Target, a dinitrogenase iron-molybdenum cofactor biosynthesis domain-containing protein from Archaea: MRFAIAVSGIKVSGPGEAGEILVYDMDESSKLLESYENPALTVLTARGIAMIKSVIDKGVEKLVISGIGDHAFEYAAGRIELLNGHGMSRDEVLAKILKGELEQVKVASHRVGHHHTHS
Starting binder, a 68-residue minibinder: PPSRKQQLTWAKYDVLVELLKKYGGQKITFEEFKELVRERFRQHGRSDEDFEVMWSEDGDELYAMFIQ

Co-folded model of the target and the binder:
Amino acid sequence: MRFAIAVSGIKVSGPGEAGEILVYDMDESSKLLESYENPALTVLTARGIAMIKSVIDKGVEKLVISGIGDHAFEYAAGRIELLNGHGMSRDEVLAKILKGELEQVKVASHRVGHHHTHS
Amino acid sequence: PPSRKQQLTWAKYDVLVELLKKYGGQKITFEEFKELVRERFRQHGRSDEDFEVMWSEDGDELYAMFIQ
Repeated sequence: MRFAIAVSGIKVSGPGEAGEILVYDMDESSKLLESYENPALTVLTARGIAMIKSVIDKGVEKLVISGIGDHAFEYAAGRIELLNGHGMSRDEVLAKILKGELEQVKVASHRVGHHHTHS
Repeated sequence: PPSRKQQLTWAKYDVLVELLKKYGGQKITFEEFKELVRERFRQHGRSDEDFEVMWSEDGDELYAMFIQ
């Protein structure tokens, strides 16, 4: 089973803004299989979608990211499992993912309502 | 199993990325874009009915994403 981490440097990053994508084999104690430049950096629009398509095409089943836009989330739903790595380094992700300790991303990272709104 | 709506959502975004890679930055009209998407839906094995359902719901937004 393969998983990927979107990173900028050592920190987990978002699908449209990460510099690099790291692909690992979970079955082999998280062996790094490849790393590649994020294809989102080479397109004018739909950057997050382009990145998610790239990891799906590589047979990735789980993707670790920090934040995700509405359209990219809609595209990923049902195709690839999204895991929340917000505020983590790559090494923190590697330690947690083998233990099943990363939470699923269930919603896009835009705001969901305001608590102070009166109607 | 994925619903028809989910399959159409996947197809529209697959096609969007394909068209952005081929035509991104070019001046493509809404009607030209619609025909390019229709042709790509056929290439992905989707019926014209599947295309029309997707387009009636999402076509305007899809074009907005393409020219963004």

Structures and outcomes here are all computed, not measured, so every statement about binding is a prediction.

The site combines the target's helical residues Pro39, Thr42, Ile49, Ala50, Lys53, His71, Glu74 and Tyr75 with loop residues Val43 to Ala46 and Ala77 to Arg79. It is part greasy, part charged. The binder's first helix covers most of it: Gln6, Thr9, Trp10, Tyr13, Asp14 and Val17 all make contact. Glu61, Met65 and Gln68, near the binder's end, reach target His71 and Thr45. Each mutant below is compared with the current lead, the best design so far.

### Trp10Gln and Met65Ser

What if two large side chains become small polar ones? Trp10 hydrogen-bonds to the backbone of target Ala77 and lies against Gly78 and Arg79. Met65 covers target His71, while its backbone hydrogen-bonds to Thr45. With both replacements, the mutant is expected to be a much weaker binder, and the current lead stays. The model no longer places the binder with confidence, so no new contacts can be read. Lost nonpolar surface is a likely reason, though the two changes can't be separated.

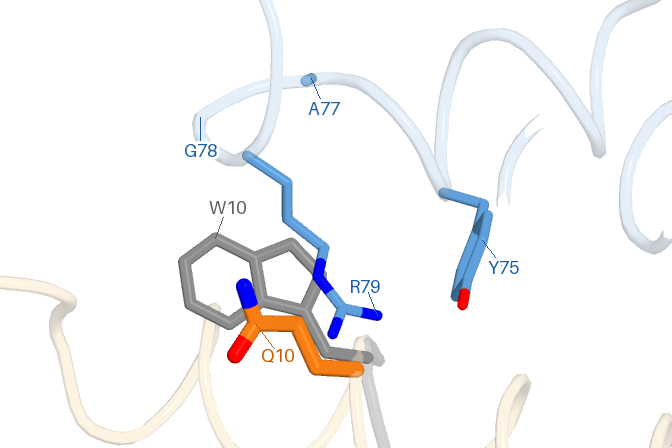
Trp10Gln, laid onto the earlier design's pose: old side chain gray, new one orange, target Tyr75, Ala77, Gly78 and Arg79 blue. In every panel, a dashed line is a polar contact in that particular model; the text counts only contacts that most of the models share.

### Trp10His and Phe30Tyr

Can a smaller aromatic ring do Trp10's job? Here histidine takes over beside target Ala77, Gly78 and Arg79, and Phe30, which has no steady target contact, becomes tyrosine. Predicted affinity is lower, so the lead is unchanged. Yet His10 keeps every listed contact, including the hydrogen bond to Ala77's backbone, and Tyr30 still touches nothing. The contacts don't explain the loss; histidine's smaller ring may simply cover less.

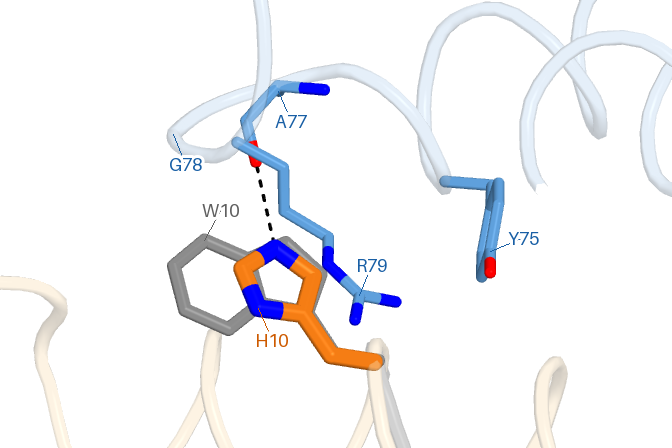
Trp10His beside target Tyr75, Ala77, Gly78 and Arg79.

### Trp10Glu and Tyr13Phe

What do a new charge and a missing hydroxyl do together? Trp10 has the contacts already described. Tyr13 lies against target Ile49, His71, Glu74 and Tyr75 and hydrogen-bonds to Glu74. This pair is predicted to be strongly deleterious, and it is not carried forward. No dependable pose remains to show new contacts. Phenylalanine cannot make tyrosine's side-chain hydrogen bond, which may contribute, but Trp10Glu could equally be to blame.

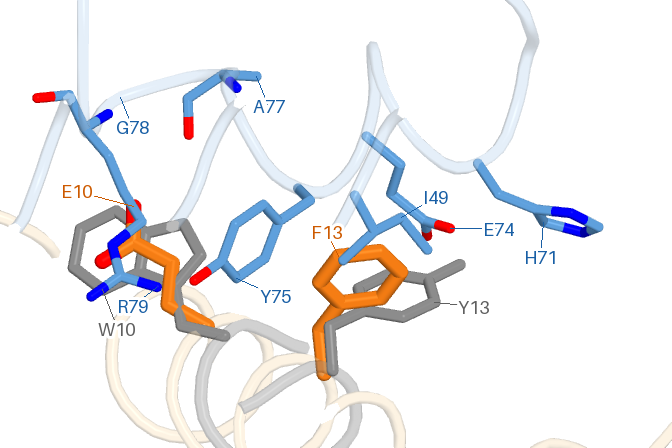
Tyr13Phe and Trp10Glu, laid onto the earlier design's pose, with target Ile49, His71, Glu74, Tyr75, Ala77, Gly78 and Arg79.

### Tyr13His and Leu16Ala

Does histidine suit position 13 while a neighbor shrinks? Tyr13 sits among target Ile49, His71, Glu74 and Tyr75; Leu16 only grazes Ala46. The double mutant is predicted to diminish binding greatly, and the lead holds. Its placement is too uncertain for contacts to be read. Both replacements remove nonpolar bulk, a plausible shared cause, but neither can be singled out.

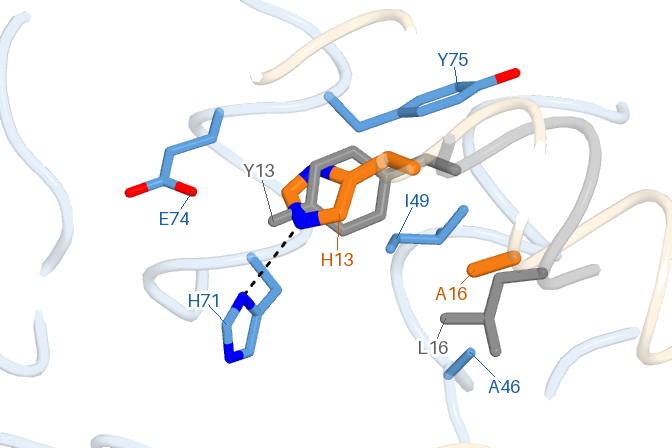
Tyr13His and Leu16Ala near target Ala46, Ile49, His71, Glu74 and Tyr75.

### Trp10Tyr and Val53Glu

How does tyrosine fare at position 10? It replaces the Trp10 that meets target Ala77, Gly78 and Arg79, while Val53, with no steady target contact, becomes glutamate. This mutant is expected to be a stronger binder and becomes the current lead. Tyr10 keeps the hydrogen bond to Ala77's backbone and the contact with Arg79. Asp14 trades its salt bridge with target Arg79 for one with Lys53, and Gln6 loses its hydrogen bond to Ala77. The contact list is no richer, so it doesn't explain the gain. Tyrosine does offer both an aromatic ring and a polar group here; Glu53 still touches nothing, but its share is untested.

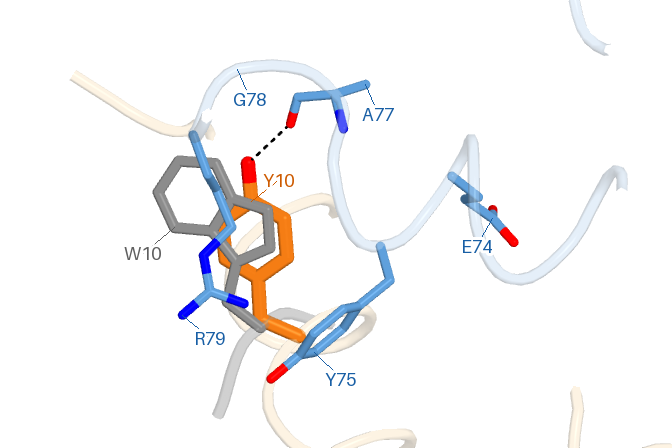
Trp10Tyr with target Glu74, Tyr75, Ala77, Gly78 and Arg79.

### Tyr10Gln and Tyr13His

Can the helix give up both tyrosines? In the current lead, Tyr10 holds target Ala77 and Arg79, while Tyr13 covers Ile49, His71, Glu74 and Tyr75 and hydrogen-bonds to His71 and Glu74. Replacing both is predicted to destabilize the complex severely, so both tyrosines stay. The binder has no reliable position in the model. Less aromatic surface is a reasonable suspect, with the blame unassigned between the two.

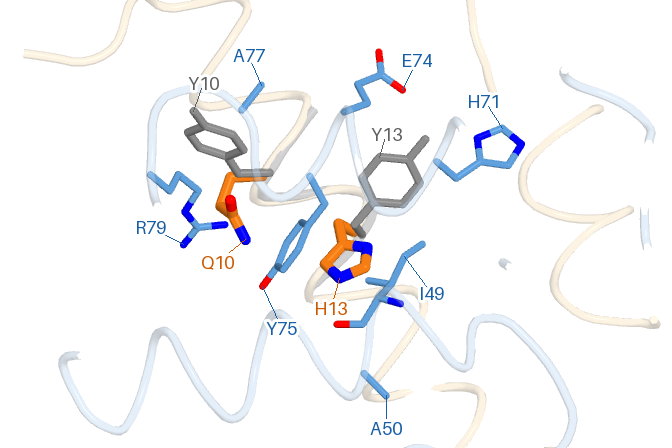
Tyr13His and Tyr10Gln, laid onto the earlier design's pose, with target Ile49, Ala50, His71, Glu74, Tyr75, Ala77 and Arg79.

### Thr9Ile and Tyr10Pro

What does proline do inside the first helix? It replaces Tyr10, which binds target Ala77 and Arg79, as isoleucine replaces Thr9, which lies against Glu74. Predicted affinity is far lower, and the lead survives. Ile9 still meets Glu74, and Pro10 still meets Arg79, but the hydrogen bond to Ala77 is gone. A new salt bridge from binder Lys12 to target Glu74 doesn't make up for it. Proline fits poorly within a helix, a likely problem, though Thr9Ile isn't cleared.

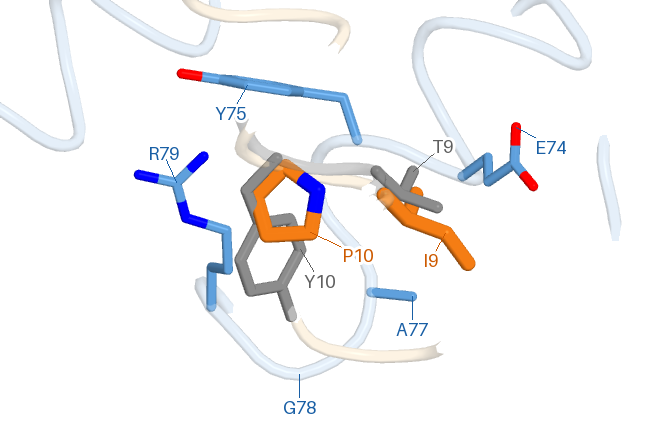
Tyr10Pro and Thr9Ile near target Glu74, Tyr75, Ala77, Gly78 and Arg79.

### Tyr13Leu and Val17Trp

Could bulk move from position 13 to position 17? Tyr13 has its four-residue contact and two hydrogen bonds; Val17 sits against target Ile49 and Ala50. The swap is predicted to be highly deleterious and is dropped. The model gives no trustworthy arrangement of the pair. Leucine cannot form Tyr13's hydrogen bonds, and tryptophan may be too large for valine's place; the result doesn't say which matters more.

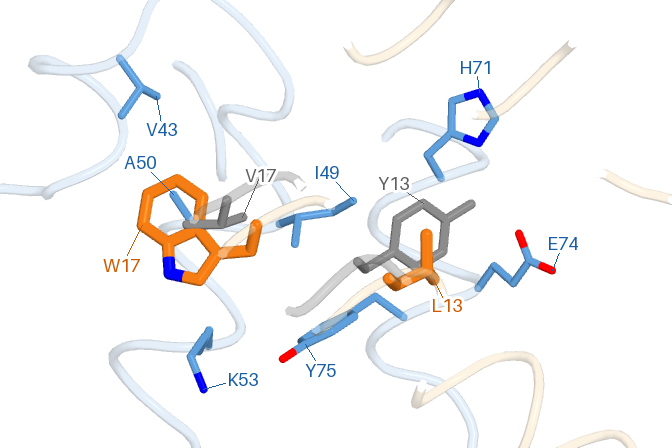
Tyr13Leu and Val17Trp with target Val43, Ile49, Ala50, Lys53, His71, Glu74 and Tyr75.

### Lys21Phe and Ile28Leu

What if a charged side chain at the end of the first helix turns aromatic? Lys21 makes only slight contact with target Val43, and Ile28 has no steady contact. This mutant is predicted to boost binding and becomes the current lead. Phe21 now rests against target Pro39, Val43 and Ala50, a nonpolar patch that plausibly favors a nonpolar ring. Asp14's salt bridge returns to Arg79, with Lys53 still in contact, while Leu16 loses Ala46. Leu28 remains away from the target, but its effect isn't isolated.

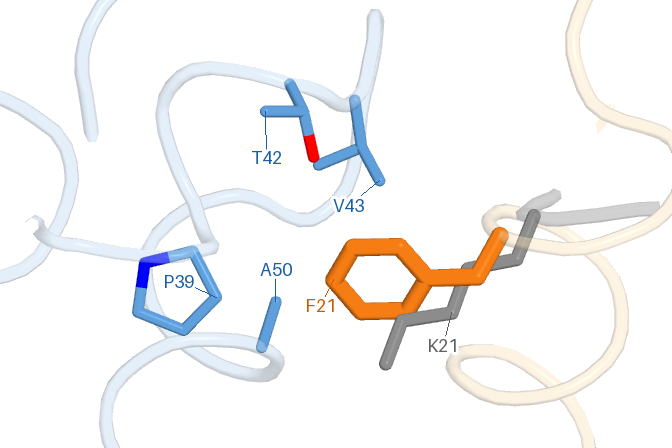
Lys21Phe with target Pro39, Thr42, Val43 and Ala50.

### Tyr13Leu and Leu20Phe

Does leucine at position 13 work with a larger neighbor at position 20? Tyr13 still covers target Ile49, His71, Glu74 and Tyr75, while Leu20 lightly touches Val43, Thr45 and Ala46. The mutant is expected to be a much weaker binder, leaving the lead in place. No confident contacts emerge. Losing tyrosine's polar group again fits the result, but Leu20Phe may share the fault.

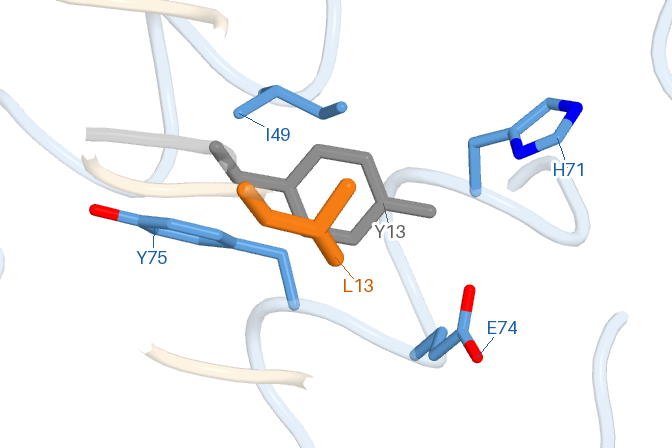
Tyr13Leu beside target Ile49, His71, Glu74 and Tyr75.

### Leu20Ala and Glu61Pro

What follows from trimming Leu20 and putting proline in the third helix? Leu20 has light contact with target Val43, Thr45 and Ala46; Glu61 has the same with His71. Together the replacements are predicted to diminish binding sharply, and neither is kept. Ala20 sits against Val43 and Thr45, and Pro61 against His71. However, Asp14 loses Lys53 and Arg79, and Met65 loses its backbone hydrogen bond to Thr45. Proline may disturb its helix, though Leu20Ala is also a candidate.

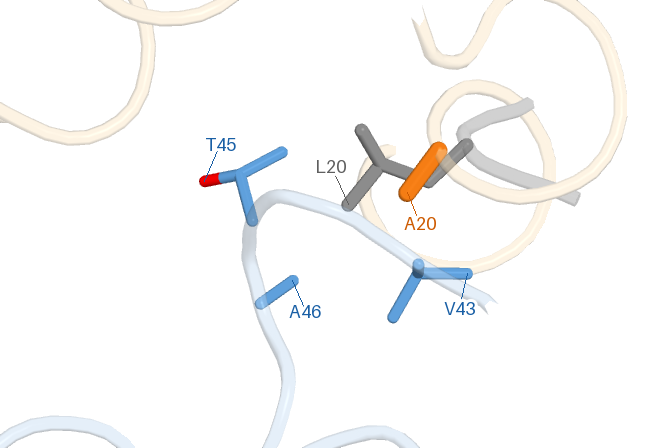
Leu20Ala with target Val43, Thr45 and Ala46.

### Val17Lys and Phe66Tyr

Can position 17 carry a positive charge? Val17 contacts target Ile49, Ala50 and Lys53, and Phe66 brushes Thr45. This mutant is predicted to destabilize the complex strongly; Val17 and Phe66 remain. Its pose is not dependable. A lysine near target Lys53 would bring like charges together, a probable handicap, but Phe66Tyr is not ruled out.

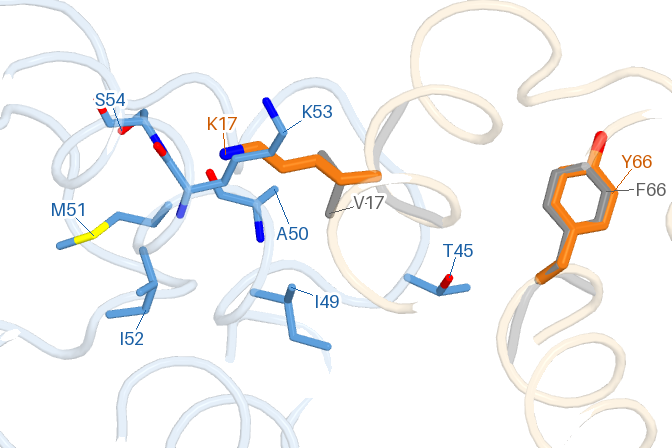
Val17Lys and Phe66Tyr, laid onto the earlier design's pose, with target Thr45, Ile49, Ala50, Met51, Ile52, Lys53 and Ser54.

### Leu16Glu and Phe66Leu

How much do two lightly touching residues matter? Leu16 grazes target Ala46, and Phe66 grazes Thr45. Predicted affinity falls a long way when both are replaced, so the lead stands. The model settles on no clear pose. Leu16Glu puts a charge where a nonpolar side chain was, one possible reason; the slight original contacts alone don't explain so large a loss.

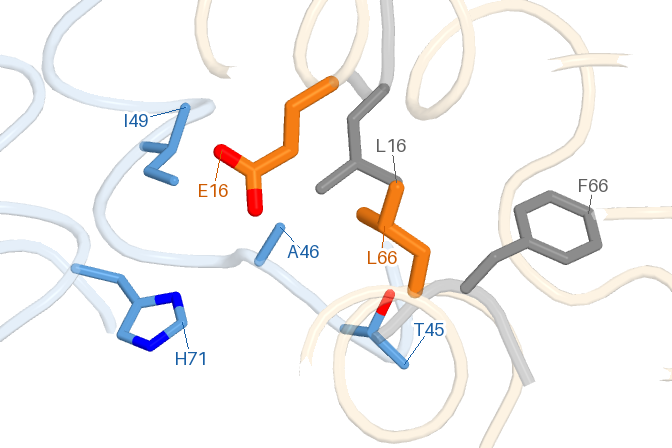
Leu16Glu and Phe66Leu near target Thr45, Ala46, Ile49 and His71.

### Tyr13Trp and Phe21Leu

Will another aromatic serve at position 13 if Phe21 shrinks? Tyr13 has its four target neighbors and hydrogen bonds to His71 and Glu74; Phe21 covers Pro39, Val43 and Ala50. The combination is predicted to be neutral, and the lead is not replaced. Trp13 keeps Ile49, His71, Tyr75 and the hydrogen bond to Glu74, while Leu21 only skims Thr42 and Val43. Binder Glu18 gains a salt bridge with target Lys53, which may offset what is lost.

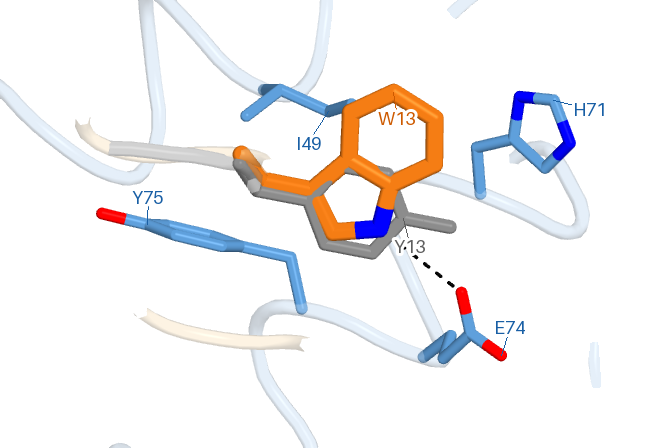
Tyr13Trp with target Ile49, His71, Glu74 and Tyr75.

### Val17Thr and Gln68Arg

Is a similar-sized but more polar residue acceptable at position 17? Val17 rests against target Ile49, Ala50 and Lys53, and Gln68 against Thr45. The mutant is expected to be a weaker binder, so both originals stay. Thr17 and Arg68 keep the same neighbors, but Asp14 loses its contact with Lys53. Threonine's polarity may suit the greasy part of this spot less well; Gln68Arg could also contribute.

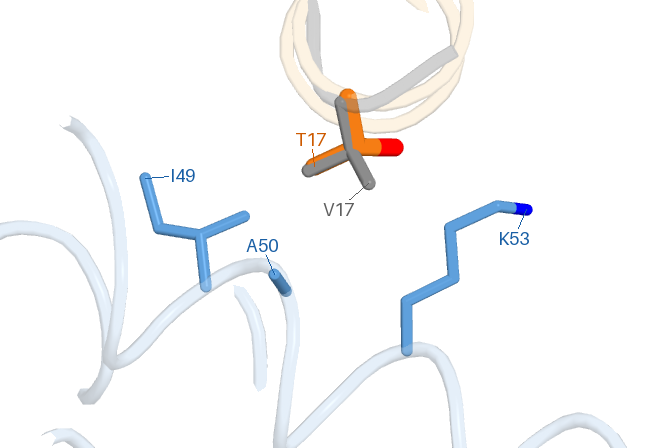
Val17Thr with target Ile49, Ala50 and Lys53.

### Phe21Ile and Met65Asn

Can a branched aliphatic stand in for Phe21 while Met65 turns polar? Phe21 covers target Pro39, Val43 and Ala50; Met65 covers His71 and hydrogen-bonds to Thr45 through its backbone. Together these replacements are predicted to be severely deleterious and go no further. Ile21 just reaches Val43. Asn65 keeps the backbone bond but leaves His71, and Tyr13 loses its hydrogen bond to His71. Reduced nonpolar cover is the likely theme, with the shares unknown.

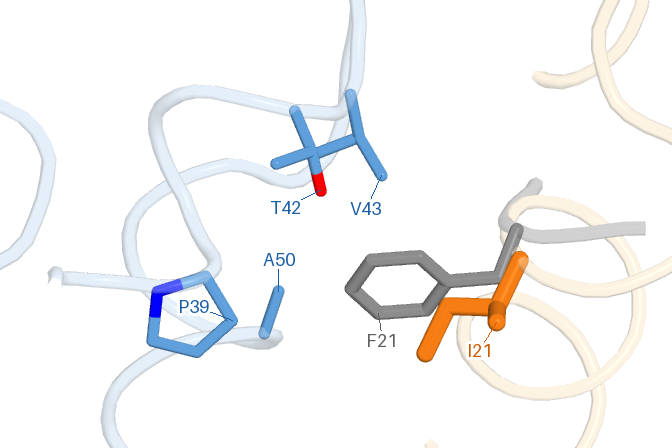
Phe21Ile with target Pro39, Thr42, Val43 and Ala50.

### Tyr10Phe and Phe21Glu

What does Tyr10's hydroxyl contribute, and can position 21 bear a charge? Tyr10 hydrogen-bonds to Ala77's backbone and meets Arg79; Phe21 has its nonpolar patch. This mutant is predicted to bind far more weakly, and the lead persists. Phe10 keeps Arg79 but not the hydrogen bond, and Glu21 has no steady target contact. A charged side chain suits that patch poorly, but either change could be costly.

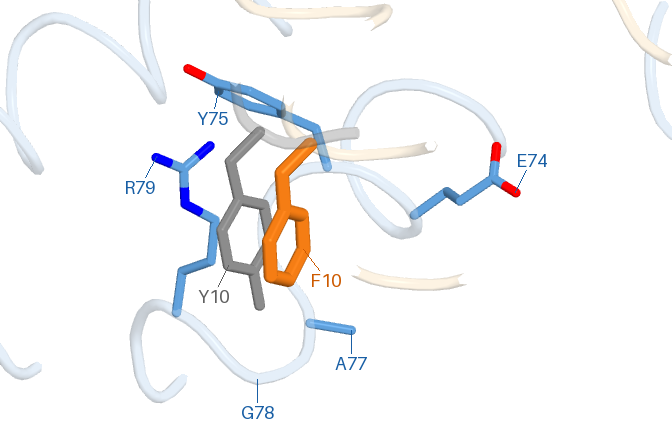
Tyr10Phe with target Glu74, Tyr75, Ala77, Gly78 and Arg79.

### Tyr10Phe and Asp14Glu

Does the same loss at position 10 go better with a longer acid at position 14? Tyr10 is as before; Asp14 touches target Lys53 and Tyr75, hydrogen-bonds to Tyr75 and has a salt bridge with Arg79. The pair is predicted to diminish binding greatly, and the lead is retained. Phe10 again lacks the bond to Ala77. Glu14 keeps its polar links but comes near target Asp57, where like charges may repel. Either replacement could be responsible.

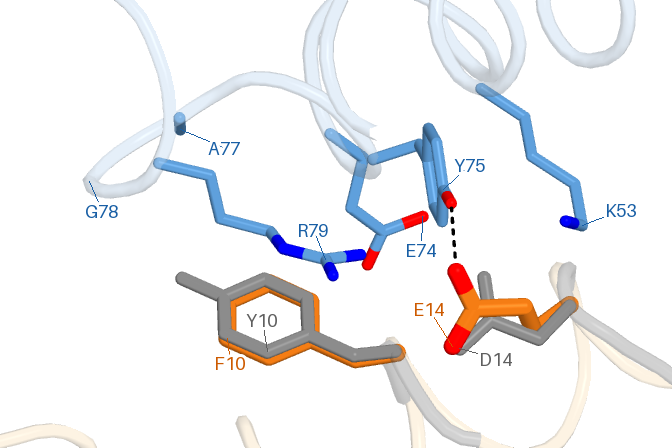
Asp14Glu and Tyr10Phe near target Lys53, Glu74, Tyr75, Ala77, Gly78 and Arg79.

### The final design

The overall best is the mutant that brought in Lys21Phe and Ile28Leu, on top of Trp10Tyr and Val53Glu. It is expected to be a much stronger binder than the starting design.

Final binder: PPSRKQQLTYAKYDVLVELLFKYGGQKLTFEEFKELVRERFRQHGRSDEDFEEMWSEDGDELYAMFIQ

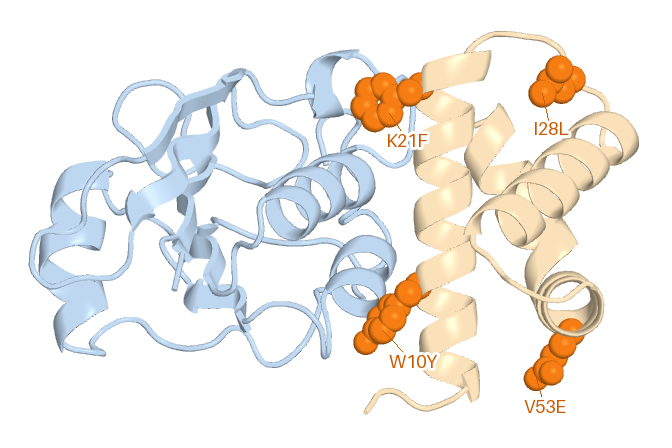
The whole final complex, target pale blue and binder pale orange, with side chains that differ from the start as orange spheres.

### What this target wants from a binder

The predictions favor a first helix that matches the site's mixed character. Position 10 does best with tyrosine, an aromatic that also hydrogen-bonds to target Ala77's backbone; histidine keeps that bond yet fares worse, so contacts aren't the whole story. Position 13 favors an aromatic with a polar group: tyrosine leads, tryptophan holds level in company, and phenylalanine, histidine and leucine appear only in failing pairs. Position 14 favors aspartate, facing target Lys53, Tyr75 and Arg79.

Position 17 favors compact, nonpolar valine, and position 21 a broad nonpolar side chain, ideally phenylalanine, over target Pro39, Val43 and Ala50. Near the binder's end, methionine at 65 is worth keeping to cover His71.

What to avoid is proline within the helices, charge at positions 16, 17 and 21, and polar trimming at 65. Because every mutant changes two residues, these remain leanings, not isolated effects.